Changing a minibinder against a Bradyrhizobium acyl-CoA dehydrogenase family protein

How does a small protein grip a largely helical surface that mixes oily side chains, small glycines and alanines, and polar groups? It has to cover the oily parts and follow the contours, while compensating any polar group that it cuts off from water. That is the problem posed by this site on an acyl-CoA dehydrogenase family protein from Bradyrhizobium.

Target sequence: MANDNLARKIDDDVYTRLDAMDATVKVNADRNDRESRFPRENLRALAEAGWTGVLNEPQFGGLGLSHLDFAEAAYRIGQADASTGLVYVMHVGAAQTINLFGNTDQKERWLKAGNGSPLRHLLDQ

Starting minibinder, 92 residues: GESKFARIEKLLLEGNIDEAVAEIEKLMNEEEKEMEKQAKEIKEDDDGDGDGELSDEELEKLVEKQFKKARERAGDYAKVMAAAIKLSKKNQ

This is the structural model for those sequences.
């Protein structure tokens, strides 16, 4: 019973943040098609909303969510803009490499995608 | 490899959640072992002391390999993720 309420809160927050991002991604997708642009604005918006850290531990600024939450986010993002969905999956997959093989110092420096992080590559296009 | 994503998608679409979860975990473990193999190859090309930790440069190389792999697998990831979303919503 208590776990159902907690799970509902997490699910509601995930859906609310995804709904907000769907509209932004869709508007930028139309502009990107017309201008042949890489979807960096969309990826940066996802990063600012925390979604690029969907699998990262909270101590490193992540959401600490499951692979199913990642799948839902990737699906919604890809439906709004396939190019943004691909770049999102690429970013999260690269972050997972750091989660699995990085030491604490590397995770602290790199999982937030700050300057010098290998994850910054897609954000800085 | 190739058929693993199709099998997971099929299990999810059929509602076989226990089997799909087992196959997802198996795929993740296999990908982790492949990444570990790649990490060892990167360390062997470097003059590091050979402990279990990757230097910044070695970890960057591993991340770059993951970027290349993700580009090649984008369609497969999308299909599995779409099936997982459908199953998650059906059960929630």
């Amino acid at each position: 019973m208590a776990n159902d309420n907690l799970a509902r809160k997490i699910d509601d927050d995930v859906y609310t943040r995804l709904d907000a991002m769907d509209a932004t991604v869709k508007v930028n997708a139309d502009r990107n098609d017309r201008e042949s642009r890489f979807p960096r604005e969309n990826l940066r918006a996802l990063a600012e909303a925390g979604w690029t850290g969907v699998l990262n531990e909270p101590q490193f600024g992540g959401l600490g969510l499951s692979h199913l939450d990642f799948a839902e986010a990737a699906y919604r993002i890809g439906q709004a803009d396939a190019s943004t969905g691909l770049v999102y999956v690429m970013h999260v997959g690269a972050a997972q490499t750091i989660n699995l093989f990085g030491n604490t110092d590397q995770k602290e420096r790199w999982l937030k995608a700050g300057n010098g992080s290998p994850l910054r590559h897609l954000l800085d296009q | 490899g190739e058929s693993k994503f199709a099998r997971i998608e099929k299990l999810l679409l059929e509602g076989n959640i226990d089997e799909a979860v087992a196959e997802i975990e198996k795929l993740m473990n296999e990908e982790e072992k492949e990444m570990e193999k790649q990490a060892k190859e990167i360390k062997e090309d470097d003059d590091g002391d050979g402990d279990g930790e990757l230097s910044d440069e070695e970890l960057e190389k591993l991340v770059e390999k993951q970027f290349k792999k993700a580009r090649e697998r984008a369609g497969d990831y999308a299909k599995v993720m779409a099936a997982a979303i459908k199953l998650s919503k059906k059960n929630q």

All structures and binding outcomes here are computed predictions, not measurements. At the start, the binder meets the target through helices 2 and 3 and the loop between them. Each mutant is made from the running best and compared with it, and every changed residue belongs to the binder.

1. Q66, in helix 3, only grazes the target's T97. What does Q66Y do to complex formation? Complex formation is predicted to be strongly favoured, and this mutant becomes the running best. Y66 lies against the target's M90, G93 and A94, although binder M35 loses target T97. Glycine and alanine probably leave a shallow hollow on the target helix that a flat ring can fill.

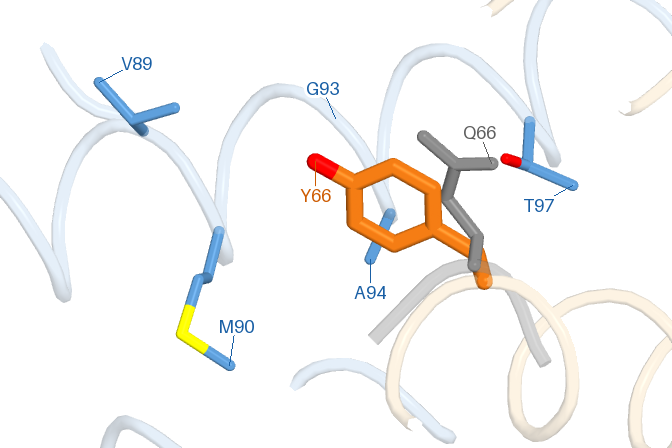
Q66Y, with the old side chain in gray, the new one in orange, and target V89, M90, G93, A94 and T97 in blue. Throughout, dashed lines are the polar contacts of just the one model drawn; a bond that most other predictions lack is treated as absent in the text.

2. I24, in helix 2, touches the target's A71, and A84, in helix 3, touches its Y75. If I24L/A84L were built, would it beat the running best? Probably not; it would fall far short. Neither leucine keeps a steady target contact, and binder M28 and I85 lose target F70 and Q79, respectively. Both positions stay hydrophobic, so shape may be the trouble, though either change could be responsible.

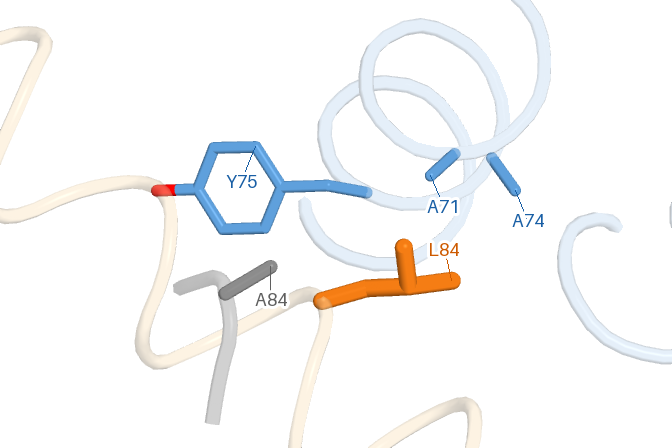
A84L near target A71, A74 and Y75, with the old binder laid onto the new pose.

3. E32, in helix 2, hydrogen-bonds to the target's H67 and Q96 and rests against its L100. How does E32D change affinity? It is predicted to lower it. D32 keeps the bond to Q96 and the contact with L100 but loses the bond to H67. Aspartate has the same charge on a chain one carbon shorter, so it probably cannot span both polar partners.

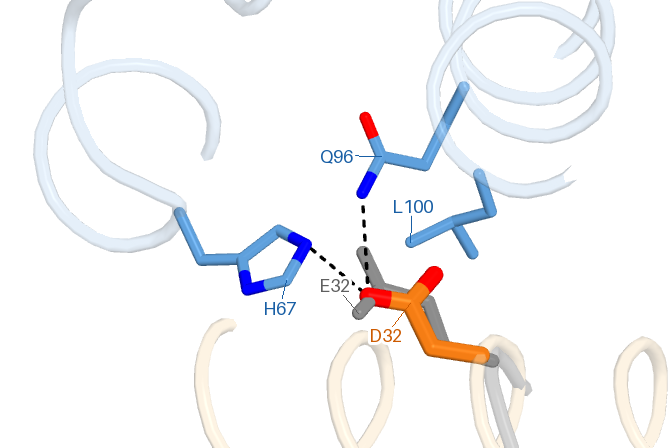
E32D beside target H67, Q96 and L100.

4. E36, in helix 2, leans on the target's F101. Is binding better after E36I, or not? It is not; it is predicted to be much worse. I36 hardly reaches F101. A flexible, charged side chain may suit this spot better than a branched, oily one, even beside an aromatic ring.

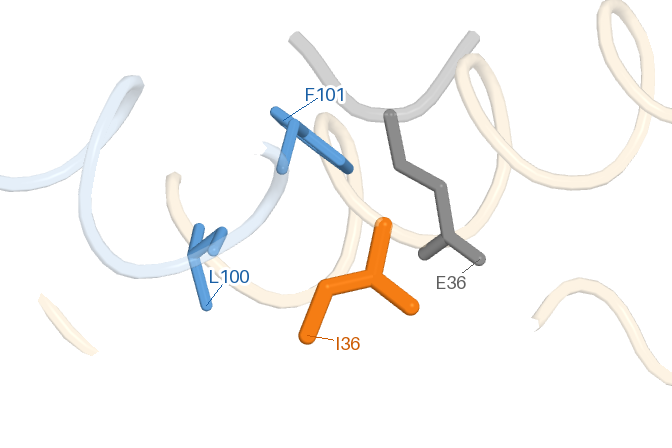
E36I beside target L100 and F101.

5. E53, in the loop, touches and hydrogen-bonds to the target's N103. Does E53L make this a weaker binder? Yes, a weaker one is predicted. L53 has no lasting contact with the target. Leucine's side chain cannot hydrogen-bond to an amide, which is the likely cost.

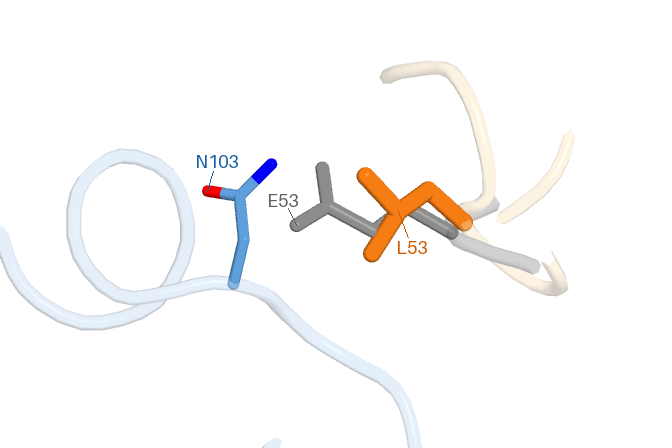
E53L beside target N103.

6. M28, in helix 2, contacts the target's H67 and F70, while L59, in helix 3, nestles among its I98, F101, Q106 and W110. Does M28I/L59Q tend to improve or spoil binding? It is predicted to spoil it badly. No reliable bound arrangement emerges, so the new contacts are unknown. A polar amide in that mostly hydrophobic pocket is a plausible cause, but M28I may contribute.

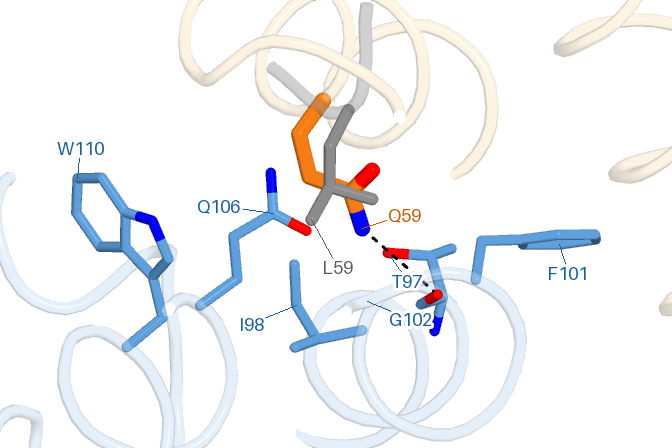
L59Q with target T97, I98, F101, G102, Q106 and W110.

7. E32 bridges the target's H67 and Q96, and L59 occupies the pocket by its F101 and W110. What outcome should E32Y/L59K have for complex formation? It is predicted to be strongly disfavoured. The binder cannot be placed on the target with confidence. Burying a lysine's charge could be costly, as could swapping the bridging glutamate for a bulky ring.

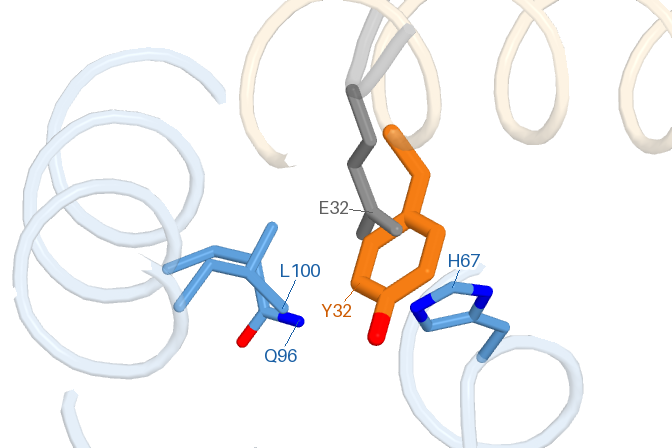
E32Y near target H67, Q96 and L100, with the mutant laid onto the earlier design's pose.

8. In helix 3, L59 meets the target's I98, F101, Q106 and W110, and A70 sits against its M90. Would L59S/A70K bind better than the running best? Probably not; it is expected to fall well short. Its position on the target is uncertain. Serine would probably leave the pocket underfilled and lysine might crowd M90, but their effects cannot be separated.

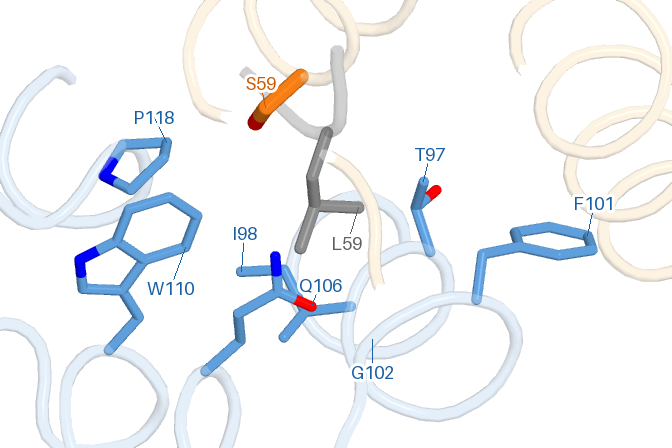
L59S near target I98, F101, Q106 and W110, with the mutant laid onto the earlier design's pose.

9. A20, in helix 2, has no steady target contact, and A84 touches the target's Y75. How does A20G/A84I change affinity? The modelled affinity falls. I84 no longer rests on Y75 and merely brushes target L68 and A71. Isoleucine may fit poorly where alanine did, and glycine may loosen helix 2 without touching the target at all.

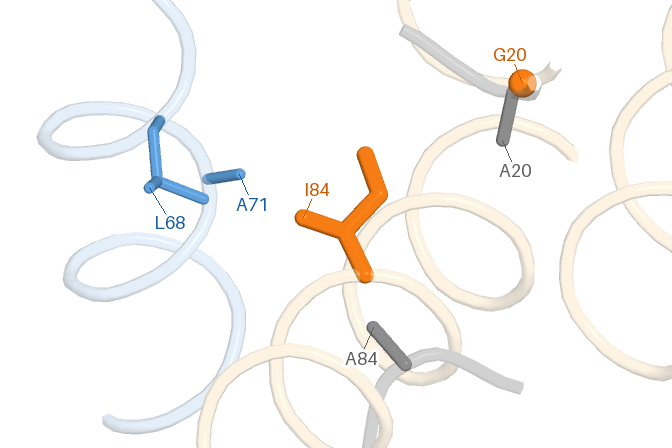
A84I and A20G with target L68 and A71, the old binder laid onto the new pose.

10. E36 lies against the target's F101, and the backbone of loop residue L54 hydrogen-bonds to its Q106. Is binding better after E36W/L54M? No, it is predicted to be far worse. Both contacts survive, but binder E32 loses its bond to target Q96, and binder M28 and E53 lose their packing against target F70 and N103. One or both new side chains may disturb the surrounding fit.

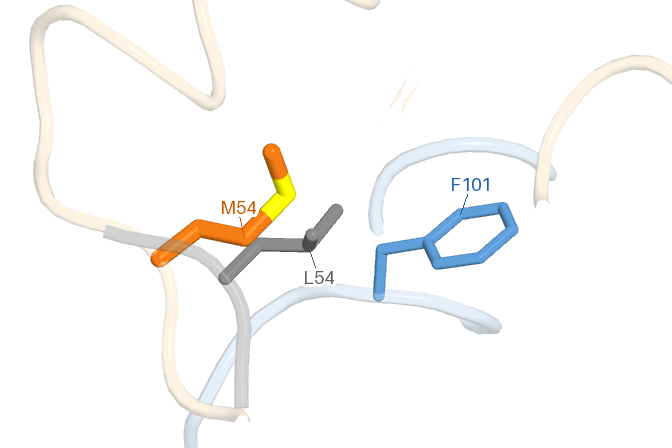
L54M near target F101.

11. E25, in helix 2, lies along the target's H67 and L68, and L54 bonds through its backbone to target Q106. Does E25Y/L54M weaken binding? Yes, weaker binding is expected. Y25 keeps H67 but not L68, the backbone bond persists, and binder E60 loses target W110. The lost packing may explain the decline. L54M is never tried alone, so its share is unclear.

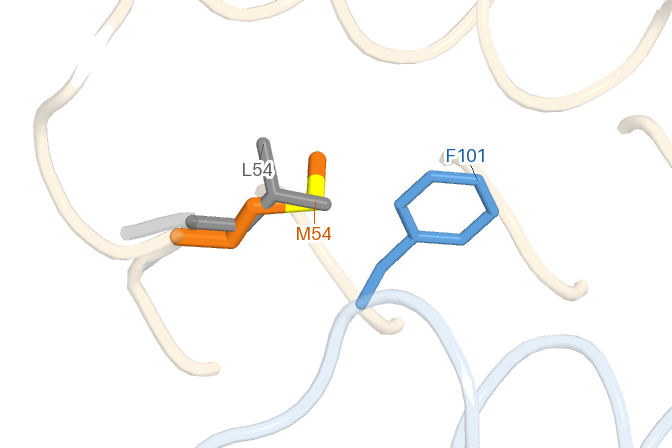
L54M, from E25Y/L54M, near target F101.

12. M35, in helix 2, touches the target's F101, and A84 touches its Y75. Would M35I/A84L improve binding or spoil it? The prediction is that it spoils it severely. Both contacts remain and I35 adds target T97, while binder I85 loses target Q79. These small differences do not readily explain so large a drop.

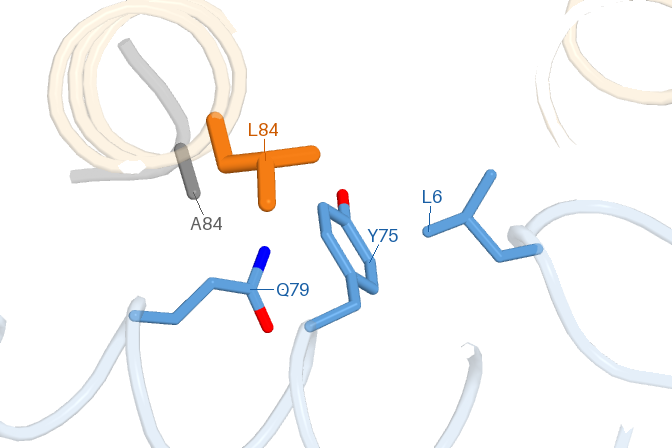
A84L with target L6, Y75 and Q79.

13. E31, in helix 2, makes no steady target contact, while M81, in helix 3, covers the target's G78, A82 and G85. What does E31V/M81F do to complex formation? It is predicted to be favoured, and both changes join Q66Y in the running best. F81 covers the same patch and adds target L86, V31 still has no steady partner, and binder Y66 gains a hydrogen bond to the backbone of target V89. Another ring lying over small residues is a plausible explanation, although V31 may help indirectly.

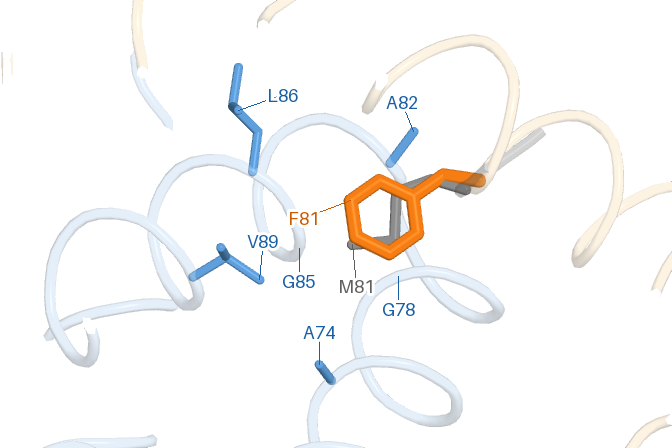
M81F with target A74, G78, A82, G85, L86 and V89.

14. V21, in helix 2, contacts the target's A71, and A70 contacts its M90. If built, would V21Q/A70F outdo the running best? Probably not; it would trail far behind. Q21 has no steady contact, and the new phenylalanine meets target V89 and M90. The binder shifts, and its L12 and I17 lose target Y75. The ring may force that movement, or the polar glutamine may release helix 2.

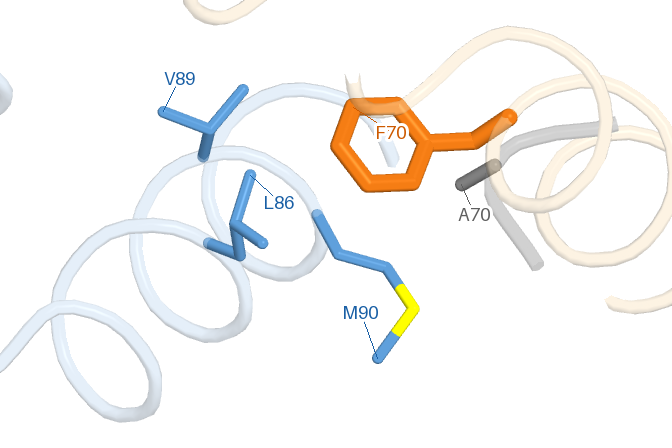
A70F with target L86, V89 and M90.

15. E60, in helix 3, rests on the target's W110. How does E60S change affinity? It is expected to lower it. S60 only skims W110. Glutamate's methylene groups can lie against a ring, and serine is probably too short to do the same.

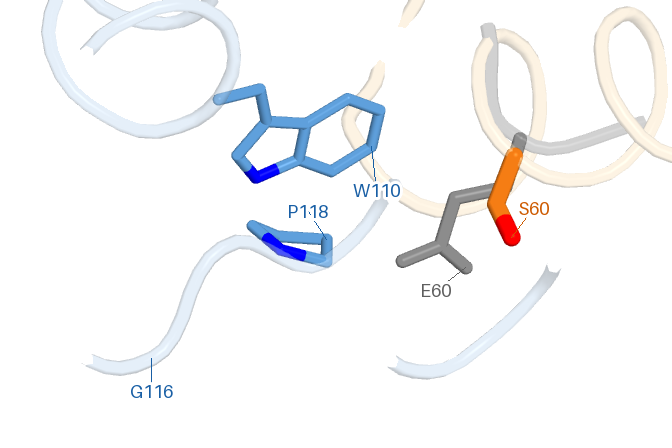
E60S with target W110, G116 and P118.

16. A70 sits against the target's M90. Is binding better after A70H, or not? It is computed to be much worse. The histidine still touches M90, but binder Y66 loses both that residue and its bond to the backbone of target V89, and binder F67 loses target L122. Bulk at position 70 seems to dislodge its neighbours, which also fits the mutants carrying lysine or phenylalanine there.

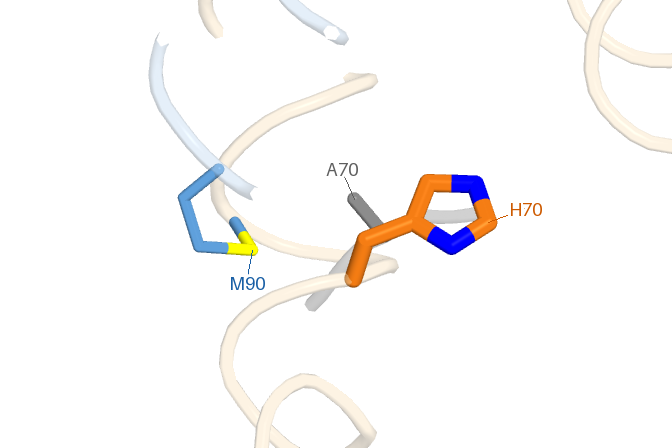
A70H beside target M90.

17. E25 touches the target's H67 and L68, and F81 covers its G78, A82, G85 and L86. Does E25I/F81R make a weaker binder? Yes, according to the prediction. I25 keeps the old contacts and adds target A71, while R81 leaves the patch for a salt bridge with target D33. Binder Y66 loses its bond to target V89, and binder Y77 its packing there. The salt bridge probably fails to repay the lost contacts, though E25I may share the cost.

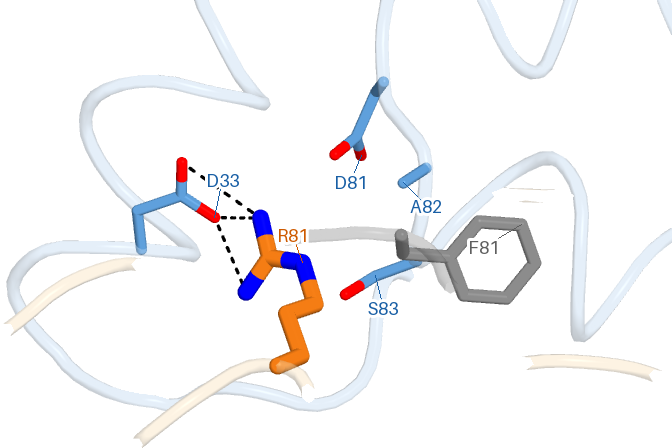
F81R near target D33, D81, A82 and S83, with the old binder laid onto the new pose.

The best design overall is mutant 13, which carries E31V/Q66Y/M81F. It is predicted to bind far better than the starting design, and its interface is modelled with confidence.

Final sequence: GESKFARIEKLLLEGNIDEAVAEIEKLMNEVEKEMEKQAKEIKEDDDGDGDGELSDEELEKLVEKYFKKARERAGDYAKVFAAAIKLSKKNQ

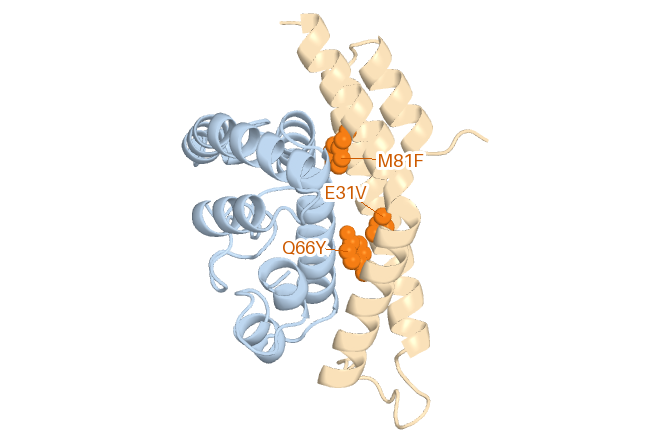
The whole final complex, with the target in pale blue, the binder in pale orange and the side chains of E31V/Q66Y/M81F as orange spheres.

What does this target want from a binder? The predictions favour aromatic rings over its glycine and alanine patches. The clearest case is binder Y66, on target M90, G93 and A94. Binder F81, over target G78, A82, G85 and L86, fits the same pattern, though its gain comes together with E31V. They also favour keeping binder L59 in the pocket by target I98, F101 and W110. Every mutant with a polar or charged residue there lacks a reliable pose, although each carries a second change.

Around these hydrophobic contacts, the predictions favour keeping the binder's glutamates: E32 to bridge target H67 and Q96, E53 beside target N103, and E36 and E60 against target F101 and W110. Binder D56 forms a salt bridge with target R109, but no mutant tests it. The predictions argue against shortening E32 or E60, making E36 or E53 oily, and enlarging the binder's A70. On the weaker evidence of paired changes, they favour leaving the binder's A84 small as well.